# Mutating a minibinder against a Rhodobacterales thioesterase

Target, a thioesterase from Rhodobacterales: MADPTRPFPQPRSPMPERSDQPSPLPFLTHEALRFRDMDPLGHINNSVYATLLEQNRVAFQCEPGGFREAQGQTAVLATLTIDFLREMRWPGTVEVSLGISRIGRSSFDFQQQIVLDGQLIARGRCTQVLIDEGLRSAVPLSEEQKQMLTRWMIDAE

Starting binder, 85 residues: MKLELLEVYKYEDDPNDNAYLRFESEDGNKYGVQITFRPNGSAAITFWPDDEDGELPAPDITAKDGFDALNEYKDEIEEKIKKLQ

Backbone model:
């Protein structure tokens, strides 16, 4: 039973309606779709969209000159919004792209896109917060960390 | 991490067609999911790791965990959303 006195998160508006044309974002990866990722209706399962976006974020963190957590720090996912624009079918290779849309004191926002055959399939938006693992508290981004993120900044929205 | 479905609800005055789901992790942390239905049939899904104080994300609950829970409880979620309309 939900506790009615406990605040829920504020309702989040859907991503604003935008052109259905993909916009280039500066960090790109490619990933082949898998036959086993199709659901019984013949479409790629929605959970695979989240996996594709996550793999792209992981690749970004492995990029030379990309964002790095210091020892004892971790970036945690505060929110993730996926806007499902088109269904996908196997076979195909998707392009997943990423840019930084905001850098805060201890947090930063990604915007991401999944593209297949030149068509925008999905958009992602997420916020990550840097925390000290031992204290479970937010940690300010270092100047070096901000410089890494700034390299990938895009115009927001 | 395994999530258990606690609640499905809608806000009465919501300007969007949103459904909200509350899950609890095996560690006792809460995890929120918002599904926004659009008139054209598309949808958006938002995940919030719900911290009891609302200041920091719950640790180690991933988007995959959220989707696994959505899949596990799919029939129950659809039934409950239908009843709220």
């Amino acid at each position: 039973m939900a506790d009615p006195t406990r605040p829920f998160p504020q309702p989040r508006s859907p991503m604003p309606e935008r052109s259905d044309q993909p916009s280039p974002l500066p960090f790109l990866t490619h990933e082949a779709l898998r036959f086993r990722d199709m659901d019984p209706l013949g479409h790629i399962n929605n959970s695979v969209y989240a996996t594709l976006l996550e793999q792209n974020r992981v690749a970004f963190q492995c990029e030379p000159g990309g964002f790095r957590e210091a020892q004892g720090q971790t970036a945690v996912l505060a929110t993730l919004t996926i806007d499902f624009l088109r269904e996908m079918r196997w076979p195909g290779t998707v392009e997943v792209s990423l840019g930084i849309s905001r850098i805060g004191r201890s947090s930063f926002d990604f915007q991401q896109q999944i593209v297949l055959d030149g068509q925008l399939i999905a958009r992602g938006r997420c916020t990550q917060v840097l925390i000290d693992e031992g204290l479970r508290s937010a940690v300010p981004l270092s100047e070096e960390q901000k410089q890494m993120l700034t390299r990938w900044m895009i115009d927001a929205e | 991490m395994k999530l258990e479905l606690l609640e499905v609800y809608k806000y009465e005055d919501d300007p969007n067609d949103n459904a909200y789901l509350r899950f609890e992790s095996e560690d006792g942390n809460k995890y929120g999911v918002q599904i926004t239905f659009r008139p054209n049939g598309s949808a958006a899904i938002t995940f919030w790791p719900d911290d009891e104080d609302g200041e920091l994300p719950a640790p180690d609950i991933t988007a995959k965990d959220g989707f696994d829970a959505l899949n596990e409880y799919k029939d129950e979620i659809e039934e409950k959303i239908k009843k709220l309309q």

The site centres on the target strand running from V76 to F84, which pairs with the binder's fourth strand. Beside it lie a target helix carrying N46, S47 and A50, and a proline-rich loop near the target's N-terminus that crosses the binder's sheet. Nothing here is measured: all structures and binding effects are computational predictions.

## R38Q

Problem: What happens when glutamine replaces R38 on the binder's third strand?

Solution: With R38Q, predicted affinity falls sharply. The arginine forms a salt bridge with target D83, which neutral glutamine cannot keep. That is the likely cause, although the mutant cannot be placed reliably on the target.

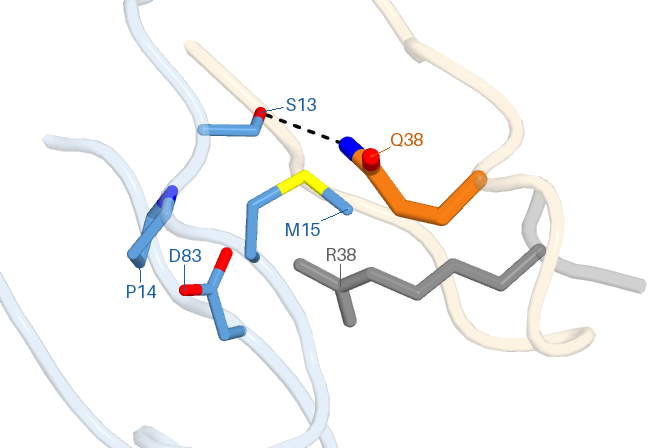
R38Q near target S13, P14, M15 and D83, with the old side chain gray, the new one orange and target residues blue. Throughout, dashed lines are the polar contacts of just the one model drawn; the text follows the consensus of the predictions, so the two can differ.

## I45E

Problem: How does glutamate compare with I45 on the binder's fourth strand?

Solution: I45E brings a large fall in predicted affinity. The isoleucine pairs its backbone with target I82 and rests against target F84. No reliable complex emerges for the mutant, but a charge probably suits this nonpolar patch poorly.

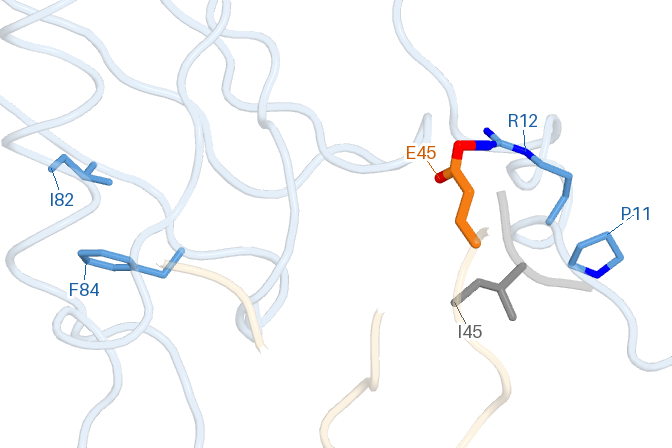
I45E beside target P11, R12, I82 and F84.

## I45N, D51Q and E52Y

Problem: What if binder position 45 takes neutral asparagine, alongside D51Q on the same strand and E52Y in the next loop?

Solution: Predicted affinity falls steeply, and the binding mode is uncertain. Binder D51 and E52 only graze target R6, so losing the hydrophobic contact between I45 and target F84 is the likelier cause, though it is not isolated.

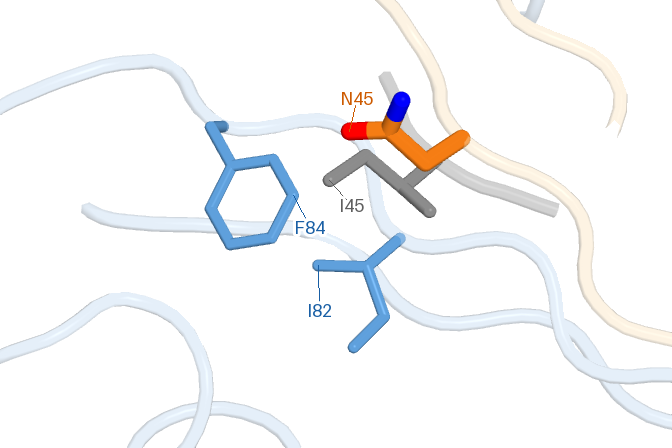
I45N beside target I82 and F84.

## D14P, F47Y and A58K

Problem: How does F47Y on the fourth strand combine with the loop mutations D14P and A58K?

Solution: Predicted affinity falls far below that of the running best, with no dependable complex. Binder F47 pairs with and leans on target L80, whereas D14 has no steady contact and A58 just brushes target R136. A hydroxyl near leucine, a lysine near arginine or a stiffened loop could each contribute.

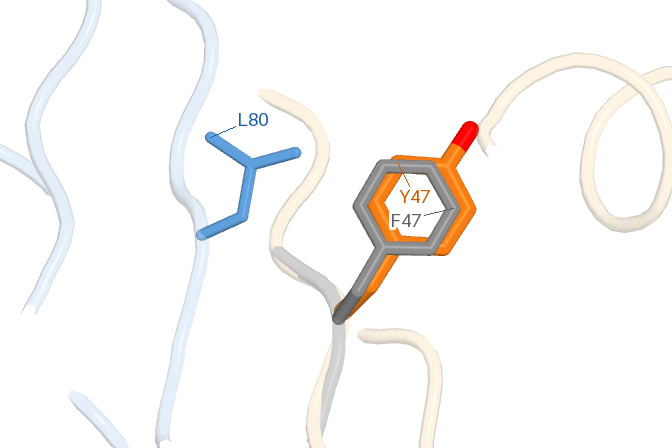
F47Y beside target L80.

## T46Y

Problem: What does tyrosine do in place of T46 on the binder's fourth strand?

Solution: T46Y makes predicted affinity fall sharply. The threonine lies against target T81 and hydrogen-bonds to it. Tyrosine holds its hydroxyl much farther out and may be too bulky here, though there is no trustworthy mutant structure to check.

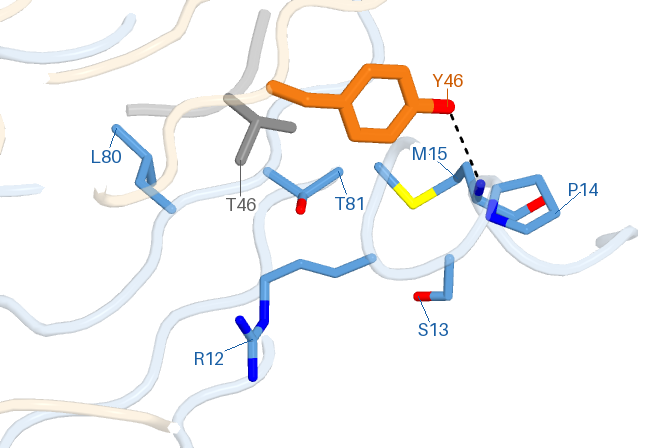
T46Y among target R12 to M15, L80 and T81.

## E52H

Problem: What follows when binder loop residue E52 becomes histidine?

Solution: E52H leaves predicted affinity about level and is not kept. The glutamate scarcely reaches target R6, and histidine finds no steady partner. Binder Y9, F47 and W48 lose packing against target F8, L80 and P9, respectively, at no evident cost.

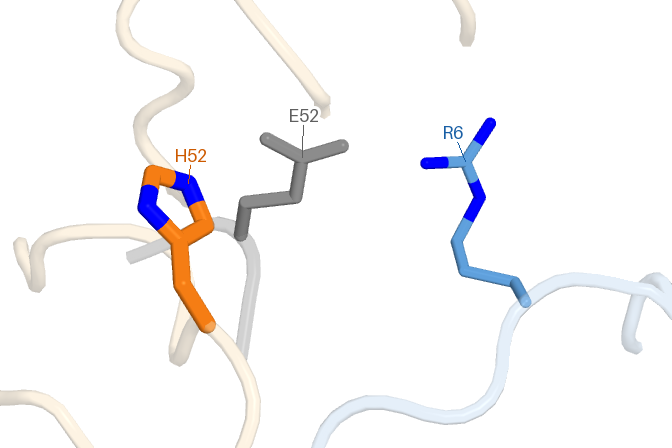
E52H near target R6.

## F67I

Problem: How does isoleucine compare with F67 in the binder's helix?

Solution: With F67I, predicted affinity is essentially unchanged, and F67 stays. The ring touches target N46, S47, A50, I82 and F84, while isoleucine reaches only N46 and S47. New contacts elsewhere, including binder F47 with target I82, may compensate.

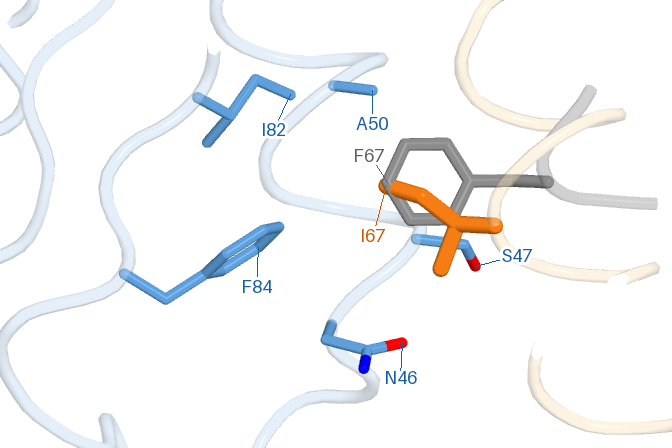
F67I among target N46, S47, A50, I82 and F84.

## E24K, A43M and T46V

Problem: What results from E24K on the second strand with A43M and T46V on the fourth?

Solution: Predicted affinity falls, so the starting binder remains the running best. Binder E24 has no steady contact, and A43 pairs with target F84 through its backbone. Valine resembles threonine in shape but lacks a hydroxyl for target T81. This may explain the fall, but the mutant's placement is uncertain and no mutation is isolated.

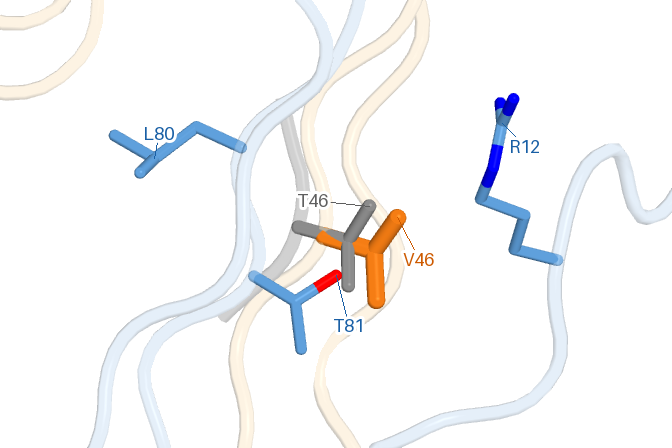
T46V beside target R12, L80 and T81.

## P49F

Problem: What happens when phenylalanine replaces P49 on the binder's fourth strand?

Solution: With P49F, predicted affinity rises sharply, and this mutant becomes the running best. Proline merely rests against target A78. Phenylalanine covers target L77, A78 and T79 and makes a backbone hydrogen bond with A78. Proline has no amide hydrogen to donate, so the gain plausibly reflects both longer strand pairing and broader packing.

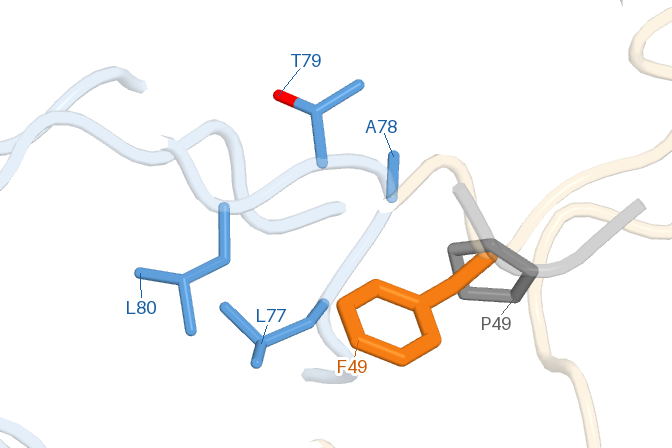
P49F beside target L77, A78, T79 and L80.

## N16E, A43R and W48R

Problem: What do N16E in a loop and A43R and W48R on the fourth strand do alongside P49F?

Solution: Predicted affinity rises, and all three mutations join the running best. Binder W48 touches target F8 and T79; R48 instead lies against target P7 and F8 and hydrogen-bonds to the P7 backbone, despite the positive charge of target R12 nearby. Binder Y11 also gains hydrogen bonds to the backbone of target F8 and P9.

Binder E16 bonds to target S13 but gives up the asparagine's contacts with target P14 and M15, while R43 preserves the pairing with target F84. A closer hold on the target's P7 to P9 stretch may explain the rise, but no single mutation can take the credit.

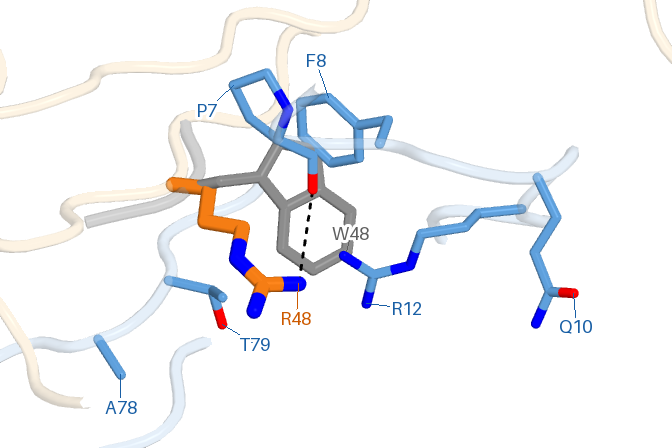
W48R among target P7, F8, Q10, R12, A78 and T79.

## N18M, Y20F and Q34M

Problem: How does the binder respond to the nonpolar replacements N18M, Y20F and Q34M on its second and third strands?

Solution: Its predicted affinity falls. Each original side chain hydrogen-bonds to the backbone of target R12, and no replacement does. Binder F20 and M34 still touch target F8, while M18 has no steady contact. Nonpolar contact alone seems insufficient for this loop.

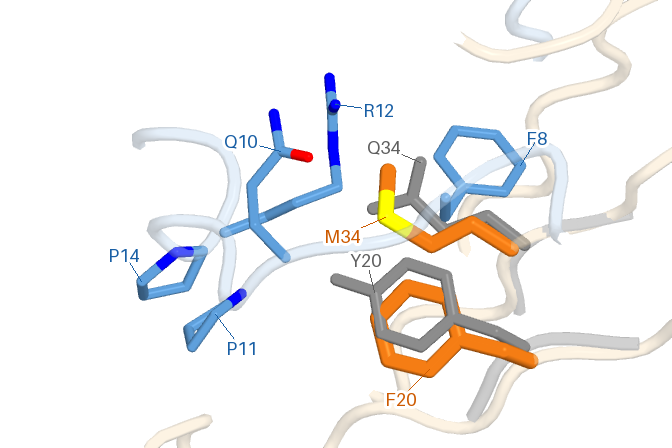
Y20F and Q34M near target F8, Q10, P11, R12 and P14.

## Y20F, I45L and P57V

Problem: What if Y20F comes instead with I45L and the loop mutation P57V?

Solution: This combination also shows a fall in predicted affinity. Binder L45 keeps the contacts with target I82 and F84. However, F20 loses target F8 and R12, and V57 loses the proline's contacts with target V76, L77, A78, V129 and R136. These losses are the more obvious suspects.

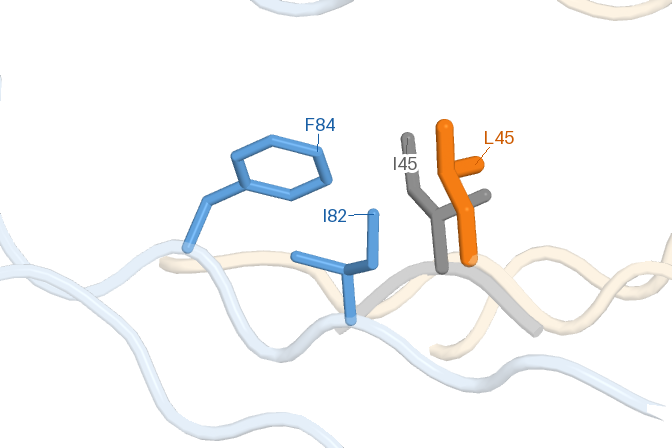
I45L beside target I82 and F84.

## F67S

Problem: What does a small, polar serine do at binder helix position 67?

Solution: Predicted affinity falls with F67S. In the running best, the ring meets target N46, S47 and F84, but serine reaches only S47. Since isoleucine is tolerated in the starting binder, hydrophobic bulk may matter more than aromaticity.

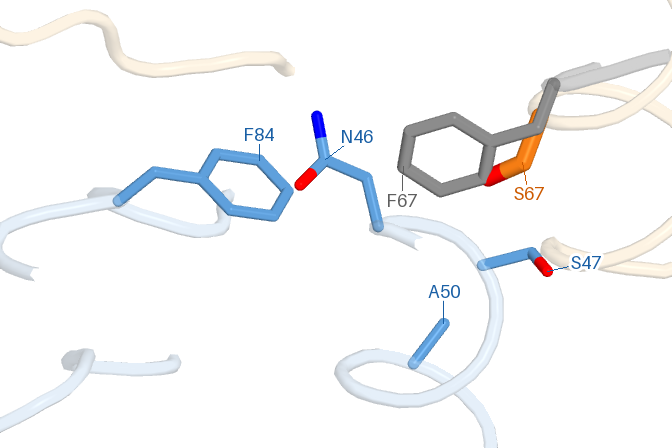
F67S among target N46, S47, A50 and F84.

## T46A, P59E and F67L

Problem: How do T46A in the fourth strand, P59E in a loop and F67L in the helix act together?

Solution: They make predicted affinity fall. Binder A46 still touches target T81 but loses the hydrogen bond to it and the contact with target F8. Binder L67 keeps target S47 and F84 but loses N46, and position 59 only skims target R136 either way. The missing threonine hydroxyl may contribute, though its share is unknown.

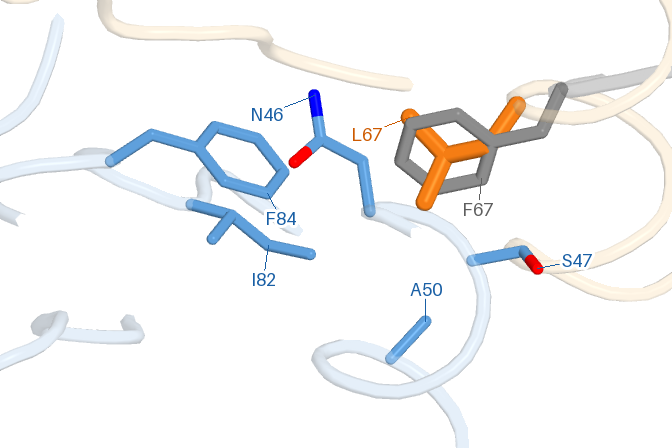
F67L among target N46, S47, A50, I82 and F84.

## G32A

Problem: What is the effect of adding a methyl group at G32 on the binder's third strand?

Solution: With G32A, predicted affinity falls. Glycine makes only glancing contact with target P7 and F8, whereas alanine presses against F8. Meanwhile, binder Y11 loses hydrogen bonds to the backbone of target F8 and Q10, and its packing against P9. The methyl may nudge the target loop out of position.

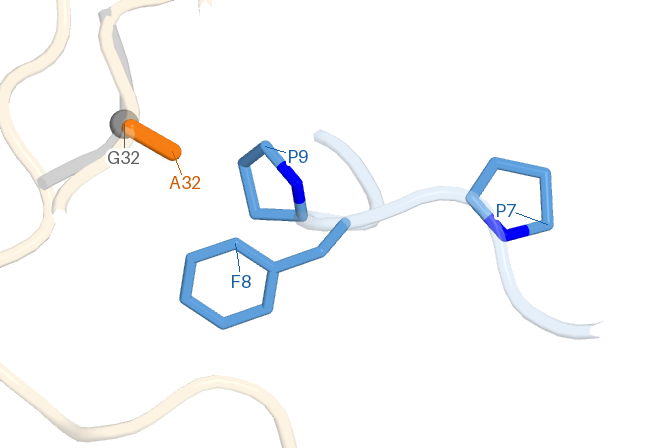
G32A beside target P7, F8 and P9.

## What this target wants from a binder

The overall best design carries N16E, A43R, W48R and P49F. Its predicted affinity is far above that of the starting binder, and its interface is modelled with confidence.

Final binder: MKLELLEVYKYEDDPEDNAYLRFESEDGNKYGVQITFRPNGSRAITFRFDDEDGELPAPDITAKDGFDALNEYKDEIEEKIKKLQ

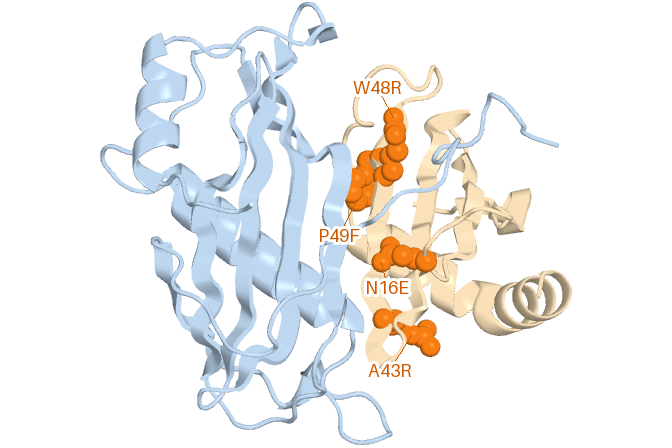
The whole final complex, with the target pale blue, the binder pale orange and the side chains of N16E, A43R, W48R and P49F as orange spheres.

The predictions favor a binder strand that pairs with the target from A78 to F84, with phenylalanine at binder position 49, hydrophobic isoleucine at 45 and compact, hydrogen-bonding threonine at 46. Around it, they favor binder R38 opposite target D83, a bulky nonpolar residue at 67 and, less certainly, proline at 57.

For the target's N-terminal loop, they favor side chains that hydrogen-bond to its backbone, as binder Y11, N18, Y20, Q34 and R48 do, with glycine leaving room at 32. Binder E16, R43 and R48 are supported only as a group. The changes to avoid, on these predictions, are losing the charge at 38, polar residues at 45, a large ring at 46, proline at 49, serine at 67 and removing the polar groups that hold the target loop.